# Design review: a minibinder against 7,8-dihydroneopterin aldolase

The binder covers a surface of 7,8-dihydroneopterin aldolase from Bacillota made up of the start of a helix, neighbouring strands and a proline-rich loop. It has 66 residues and meets this surface with two helices.

Target sequence: MDKIYFNGMSFYGYHGVFGAEAELGQRFYVDLELSLDLSRAGASDDLHDTVNYADIFTCVQKIVEGERFHLVEKLTAVIAERLLEQFPLHEVKAKVTKPNPPINGHYESVAIEMIRRREDFAS

Starting binder: SNMSLAELEAYLRQLDRQSWSLILQLEEIRENPGPGSKARSARIKRASKRTMAAINRTERLIKAAQ

A model of the two together, with the target as the first chain:
């Protein structure tokens, strides 16, 4: 299956279980792997035969910056499901990275990766 | 005077840790308020805004260096 990759998108969001997270916010990083058939766009050179990359970015931005969830798992699921709902994609792999988990230890980050497929969320 | 890509990436990781430290400090105050809590909270909030601005600038510099 052909793929479109969005790597290293960075957004400021207010997700998390701590009240201080909701008040101060923090950076969240999003990586996407979008599965779709690109053979028509590759043959036609027509913008209507692919997805608009700016619209993908804006969709993710509105979720991460404009909504608030307690769990990164929920944020990741919402991103993947909304992209499937709004764009003609067969599959979305979404990875959300939270640089500072609420975990004691020497970790740089925690990331949640989820895969959602069109047949899983029809209707 | 300009930072290398590796130096910028290390600085961004430091800023992310600082951002998290400020969240933890504010959460502690929220759960255990006491004398001076308002003043400390105000300082934390200002520092958080400065840290976020520094993160944004550092990310732009990293993108420009790639």

All structures and binding outcomes here are computed predictions, not measurements. Each candidate makes swaps in the template, the best design so far. Swapped positions always belong to the binder, and target residues are identified as such.

## The target helix and its rim

Combining p.Ser4Thr, p.Arg30Met and p.Ala39Arg has a neutral influence on predicted binding, so the starting design remains the template. Met30 still lies against target Gly19 and Ala20 but lacks arginine's salt bridge to target Glu23, suggesting that the bridge is dispensable. Positions 4 and 39 make no lasting contact either way.

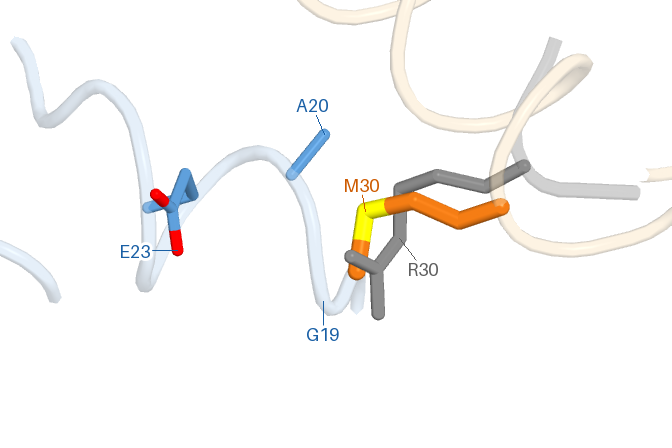
The p.Arg30Met swap beside target Gly19, Ala20 and Glu23, with the old side chain gray, the new one orange and target residues blue. Here and below, any dashes link polar atoms that lie close in one sampled model; the text goes by what most predictions agree on, which may be fewer bonds.

The candidate with p.Arg13Tyr and p.Ile23Leu is predicted to bind less tightly than the template. Tyr13 leaves target Glu108 for Pro102, Tyr107 and the Gly105 backbone. Leu23 keeps target Ala20, Glu21 and Leu24 but loses Gln26. Isoleucine's branching may fit better, although either swap could be responsible.

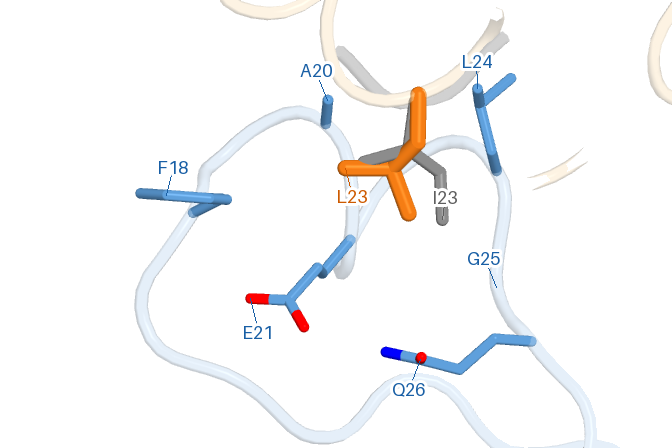
The p.Ile23Leu swap among target Ala20, Glu21, Leu24 and Gln26.

With p.Ile23Met, p.Arg30Tyr and p.Glu31Ala, computed binding trails the template's by far. No reliable placement emerges, so the new contacts are unknown. Ile23 and Arg30 both touch the target helix in the template, making them likelier causes than Glu31, which has no steady partner.

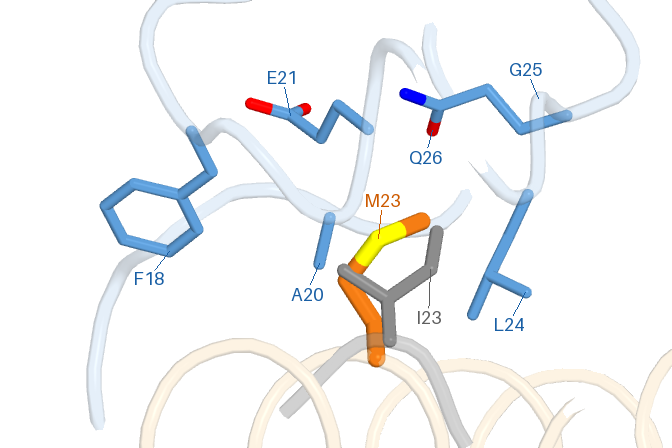
The p.Ile23Met swap with target Ala20, Glu21, Leu24 and Gln26.

Pairing p.Leu12Ala with p.Glu27Asp strongly disfavors modelled binding. Glu27 hydrogen-bonds to the backbone of target Gly19 and Ala20, at a helix start where exposed amides typically welcome a carboxylate. Asp27, probably too short to reach, keeps only target Phe18. Ala12 gives up a marginal contact with target Tyr29.

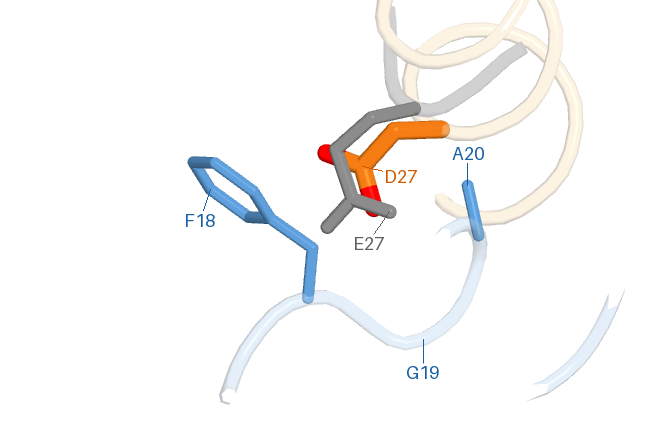
The p.Glu27Asp swap beside target Phe18, Gly19 and Ala20.

The complex carrying p.Leu12Phe, p.Leu26Thr and p.Glu27His is expected to be less tight than the template's. His27 also loses the backbone bonds, and the smaller Thr26 keeps target Ala20 but not Glu23 or Leu24. Binder Lys45 loses its bridge to target Glu23, while Phe12, like leucine, only grazes target Tyr29.

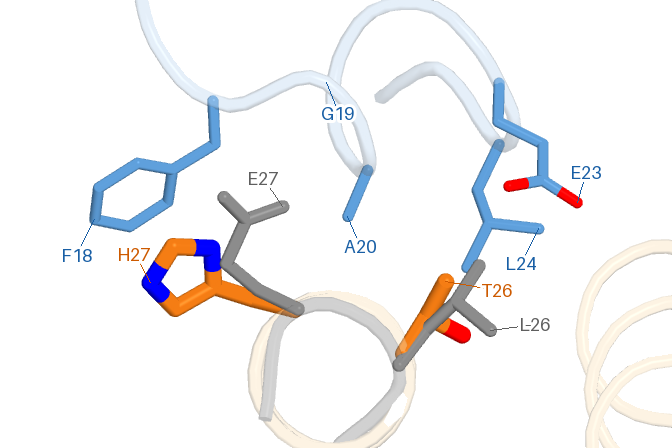
The p.Leu26Thr and p.Glu27His swaps with target Phe18, Ala20, Glu23 and Leu24.

Predicted binding with p.Arg30Tyr and p.Met52Tyr resembles the template's. Tyr30 replaces the salt bridge to target Glu23 with a hydrogen bond, and Tyr52 rests on target Tyr12 as methionine does. Target Arg27 trades binder Asn56 for Leu12 and Asp16. Tolerance of Tyr30 here casts suspicion on Met23 in the earlier combination.

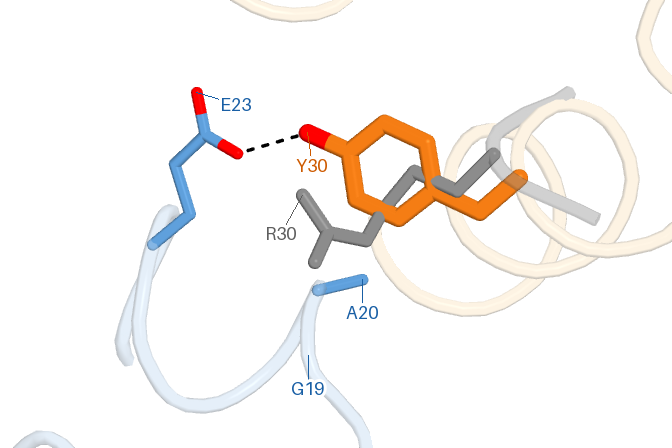
The p.Arg30Tyr swap beside target Gly19, Ala20 and Glu23.

## Across the strands, helix and proline-rich loop

Together, p.Asp16Ala and p.Glu59Tyr disfavor predicted binding. Ala16 loses the hydrogen bond to target Tyr29 and scarcely reaches target Pro99 and Asn100. Tyr59 gives up a hydrogen bond to target Ser10 and a bridge to target Arg27. It instead lies on target Ser10 and Tyr29 and bonds to the Gly8 backbone, apparently without making up the losses.

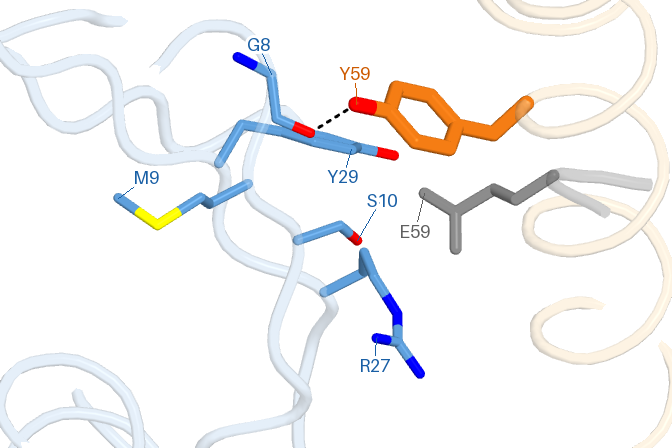
The p.Glu59Tyr swap near target Gly8, Ser10, Arg27 and Tyr29.

The candidate with p.Ile23Tyr and p.Ile44Trp is modelled to bind far less tightly than the template. Its position on the target is uncertain. Ile44 only skims target Leu24, whereas Ile23 is closely surrounded, so crowding by the tyrosine ring is a plausible but unproven cause.

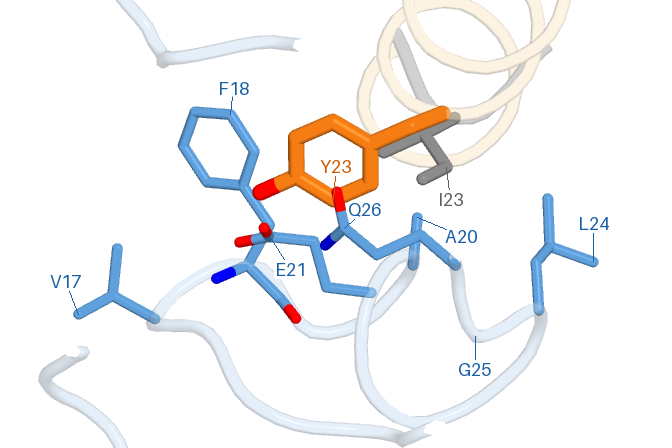
The p.Ile23Tyr variant laid onto the template's pose, with target Phe18, Ala20, Glu21, Leu24 and Gln26.

With p.Trp20Ser and p.Ile55Lys, expected binding is similar to the template's. Tryptophan spans target Phe18, Glu21 and the proline-rich loop, while serine touches target Pro102 and bonds to the Asn100 backbone. Binder Arg17, Ile23 and Leu24 gain loop contacts, perhaps compensating. Lys55 only brushes target Tyr12 and Arg27, losing isoleucine's packing on the latter.

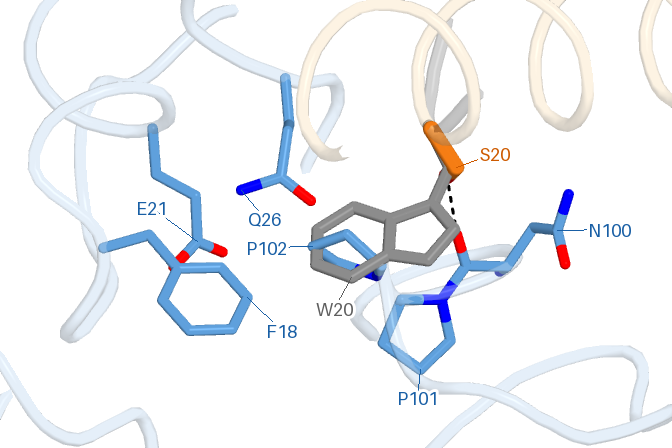
The p.Trp20Ser swap with target Phe18, Glu21, Asn100 and Pro102.

Introducing p.Asp16Trp and p.Arg30Asn leaves computed binding about the same. Trp16 keeps a hydrogen bond to target Tyr29 and lies against both that ring and Pro99, so this site appears to accept an uncharged, bulky residue. Asn30 retains only a hydrogen bond to target Glu23.

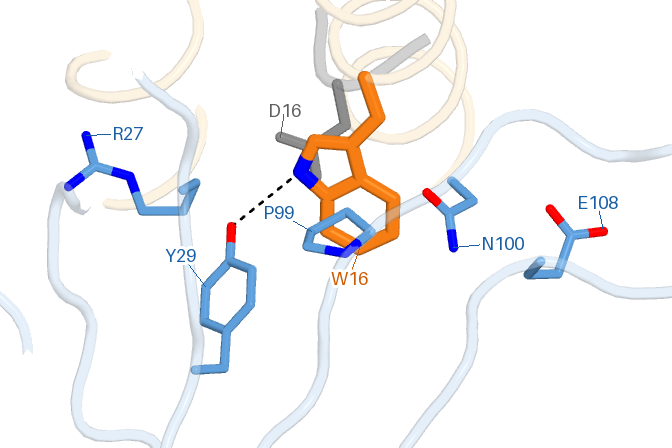
The p.Asp16Trp swap near target Arg27, Tyr29 and Pro99.

The complex with p.Leu12Ile and p.Asp16Lys is predicted to be weaker than the template's. Lys16 keeps target Pro99 but loses the bonds to Tyr29 and Asn100, and its charge may sit poorly near target Arg27. Ile12 has no steady partner, and binder Glu59 trades its bond to target Ser10 for contact with Tyr29.

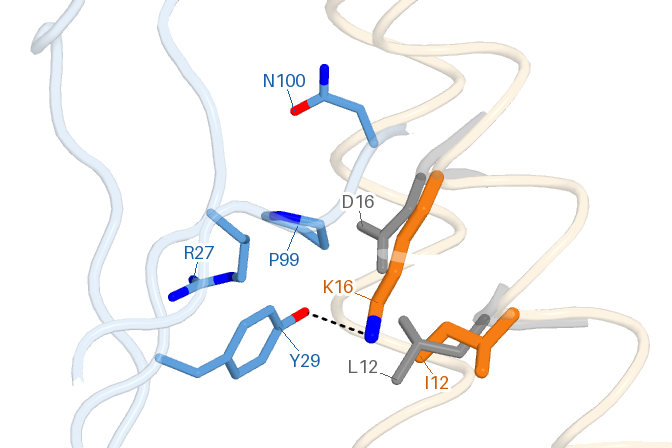
The p.Asp16Lys and p.Leu12Ile swaps with target Arg27, Tyr29 and Pro99.

## The face around target Phe18 and Ala20

Modelled binding with p.Leu24Ala, p.Glu27Lys and p.Arg30Ala falls far behind the template's. Lys27 touches target Phe18 but cannot accept glutamate's hydrogen bonds from the helix backbone. Neither alanine holds the target, and binder Trp20 loses target Phe18 and Glu21, suggesting a general loosening along this face.

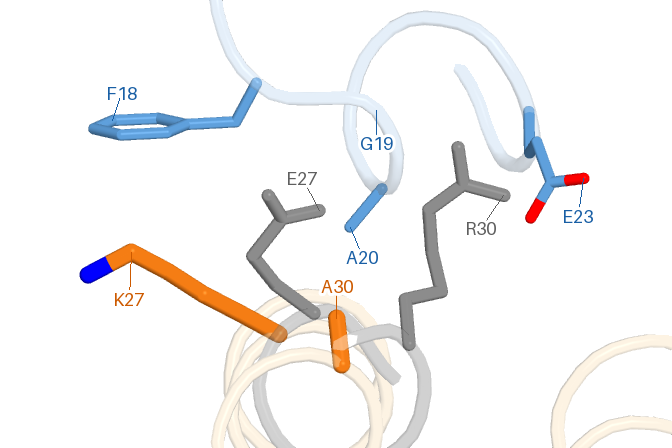
The p.Glu27Lys and p.Arg30Ala swaps with target Phe18, Gly19, Ala20 and Glu23.

The pair p.Ile23Tyr and p.Met52Leu heavily disfavors predicted binding. Again there is no dependable pose from which to read contacts. Tyr23 has now given this result with different companions, which strengthens the inference that the ring does not fit where isoleucine does.

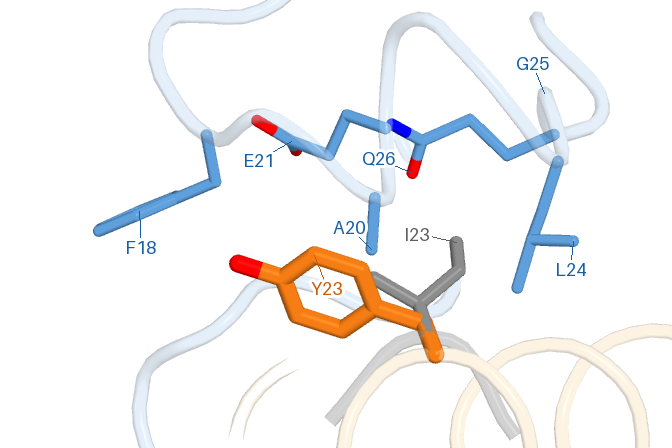
The p.Ile23Tyr swap with target Ala20, Glu21, Leu24 and Gln26.

## From target Arg27 and Tyr29 to the loop and helix

The candidate with p.Asp16Glu, p.Arg17Tyr and p.Glu59Met is expected to bind about as tightly as the template. Glu16 preserves the bond to target Tyr29 and contact with Pro99. Tyr17 reaches target Pro102, where arginine only grazes Asn100. Met59 forfeits the polar links to target Ser10 and Arg27, a loss that may be minor or offset.

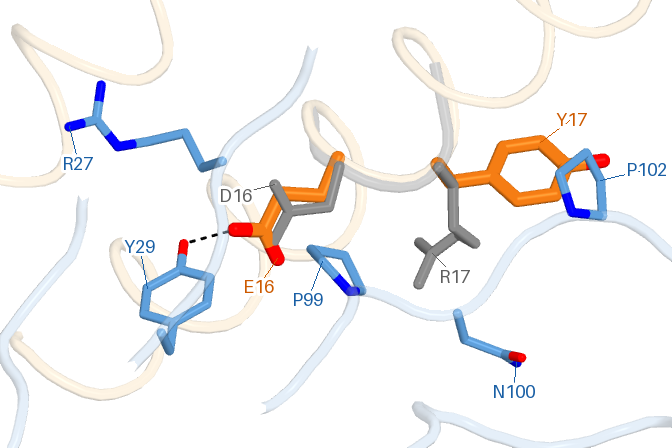
The p.Asp16Glu and p.Arg17Tyr swaps near target Tyr29, Pro99 and Pro102.

With p.Arg13Lys, p.Asp16Asn and p.Glu27Met, computed binding trails the template's. Lys13 hardly reaches target Glu108, and Asn16 keeps only target Pro99. Met27 still covers target Phe18 and Ala20 but lacks the backbone bonds. Binder Trp20 and Ser48 also lose packing, so blame cannot be assigned to one swap.

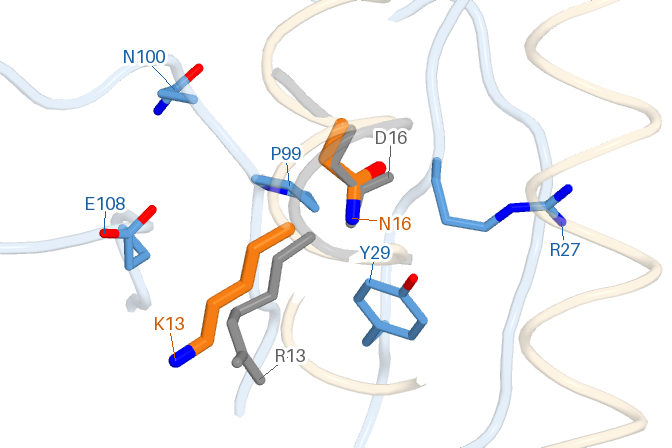
The p.Asp16Asn and p.Arg13Lys swaps with target Tyr29, Pro99 and Glu108.

Combining p.Trp20Gln, p.Met52Arg and p.Lys63Arg favors predicted binding, and this candidate becomes the template. Gln20 gives up target Phe18, Glu21 and Pro102, but hydrogen-bonds to target Gln26 and lies along Pro99 to Pro101. Arg52 keeps target Tyr12 and adds a bond to Tyr14, while position 63 stays out of contact. Target Arg27 trades binder Asn56 for Leu12 and a bridge to Asp16. The new polar links may explain the gain, though no swap is isolated.

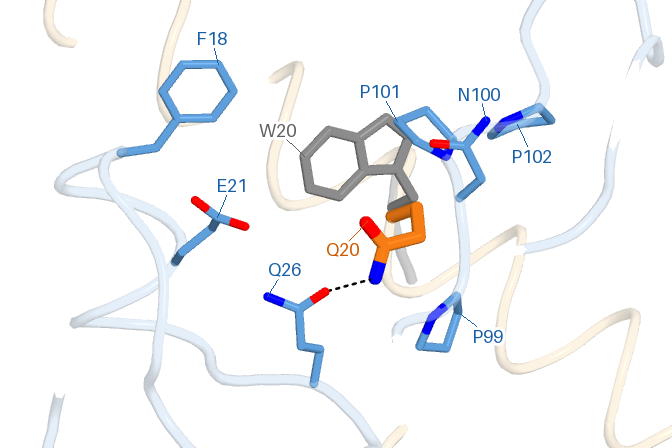
The p.Trp20Gln swap with target Gln26, Pro99, Asn100 and Pro101.

The complex with p.Ile23Thr and p.Glu27Arg is modelled as far weaker than the new template's. The smaller Thr23 loses target Leu24 and Gln26. Arg27 of the binder bonds to the backbone of target Pro102 instead of Gly19 and Ala20, and binder Arg30 also leaves those two residues. New contacts on the strands apparently cannot compensate.

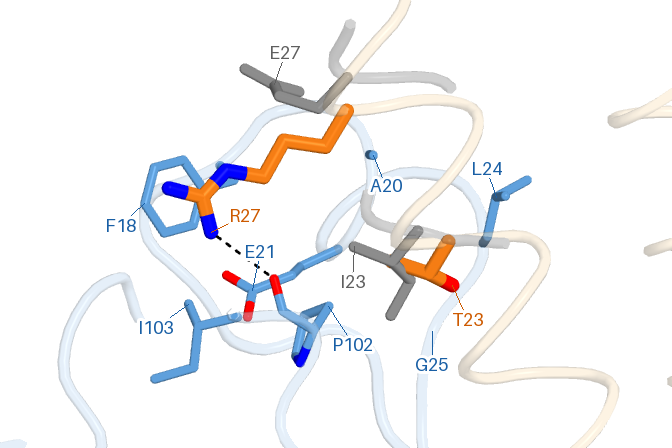
The p.Ile23Thr and p.Glu27Arg swaps with target Phe18, Ala20, Leu24 and Pro102.

Predicted binding with p.Asp16Leu and p.Asn56Asp surpasses the template's, and both swaps are carried forward. Leu16 gives up the salt bridge to target Arg27 and nestles against target Arg27, Tyr29 and Pro99. Asp56 supplies that bridge from a previously idle position, so the pair seems to add nonpolar packing while keeping the charge satisfied. Binder Glu59 trades its own bridge for a bond to target Tyr29, and binder Arg52 loses its bond to target Tyr14 and sits near the like-charged target Arg27.

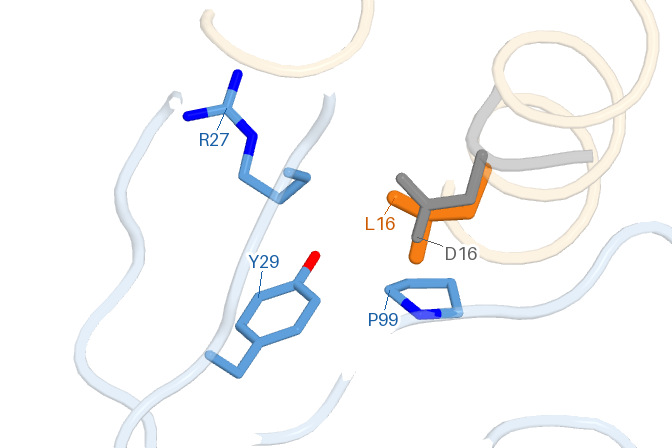
The p.Asp16Leu swap beside target Arg27, Tyr29 and Pro99.

Together, p.Leu16Lys, p.Arg52Lys and p.Asp56Ser strongly disfavor computed binding, and the template stands. Lys16 keeps target Tyr29 and Pro99 but loses Arg27, and Lys52 stays on target Tyr12. Ser56 reduces the bridge with target Arg27 to a hydrogen bond. Binder Glu59 regains its bridge, but the patch is probably now too positive.

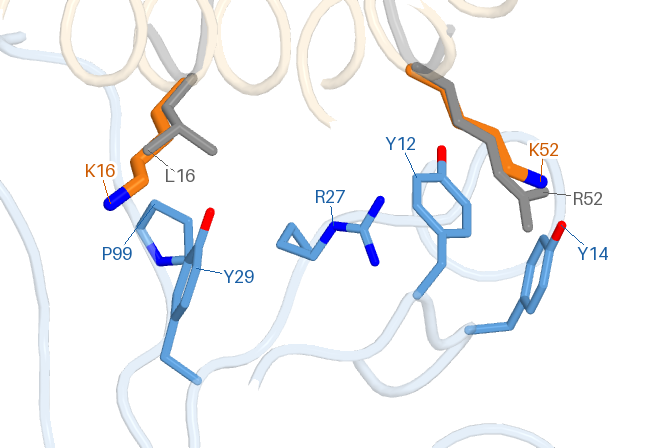
The p.Leu16Lys and p.Arg52Lys swaps with target Tyr12, Arg27, Tyr29 and Pro99.

## The whole interface

The best design carries p.Asp16Leu, p.Trp20Gln, p.Met52Arg, p.Asn56Asp and p.Lys63Arg. Its predicted binding is far better than the starting design's, and its interface is modelled with confidence.

Final binder: SNMSLAELEAYLRQLLRQSQSLILQLEEIRENPGPGSKARSARIKRASKRTRAAIDRTERLIRAAQ

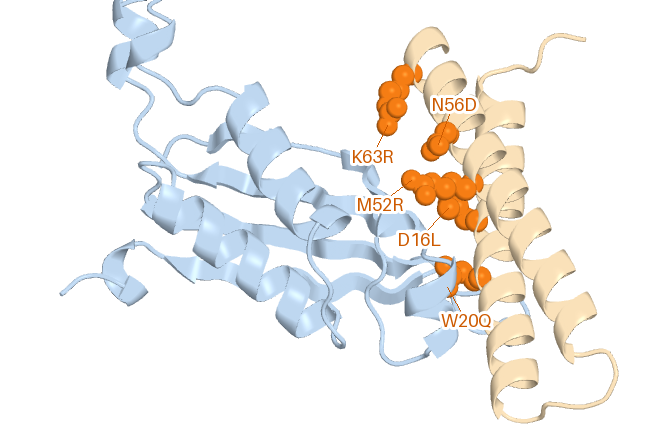
The final complex, with the target pale blue, the binder pale orange and side chains that differ from the start as orange spheres.

At the target helix, the predictions favor a compact, branched isoleucine at binder position 23 and a glutamate at 27 that reaches the backbone of target Gly19 and Ala20. Every candidate altering either fares worse, though always alongside other swaps. Binder Leu26 adds nonpolar packing, while Arg30 and Lys45 pair with target Glu23. Position 30 also tolerates methionine, tyrosine and asparagine.

Across the strands and loop, the predictions favor nonpolar Leu16 together with acidic Asp56 around target Arg27. They also favor hydrogen-bonding Gln20 facing target Gln26, combined with the long Arg52 on target Tyr12. They argue against tyrosine at 23, a shortened, uncharged or positive side chain at 27, and lysine at 16.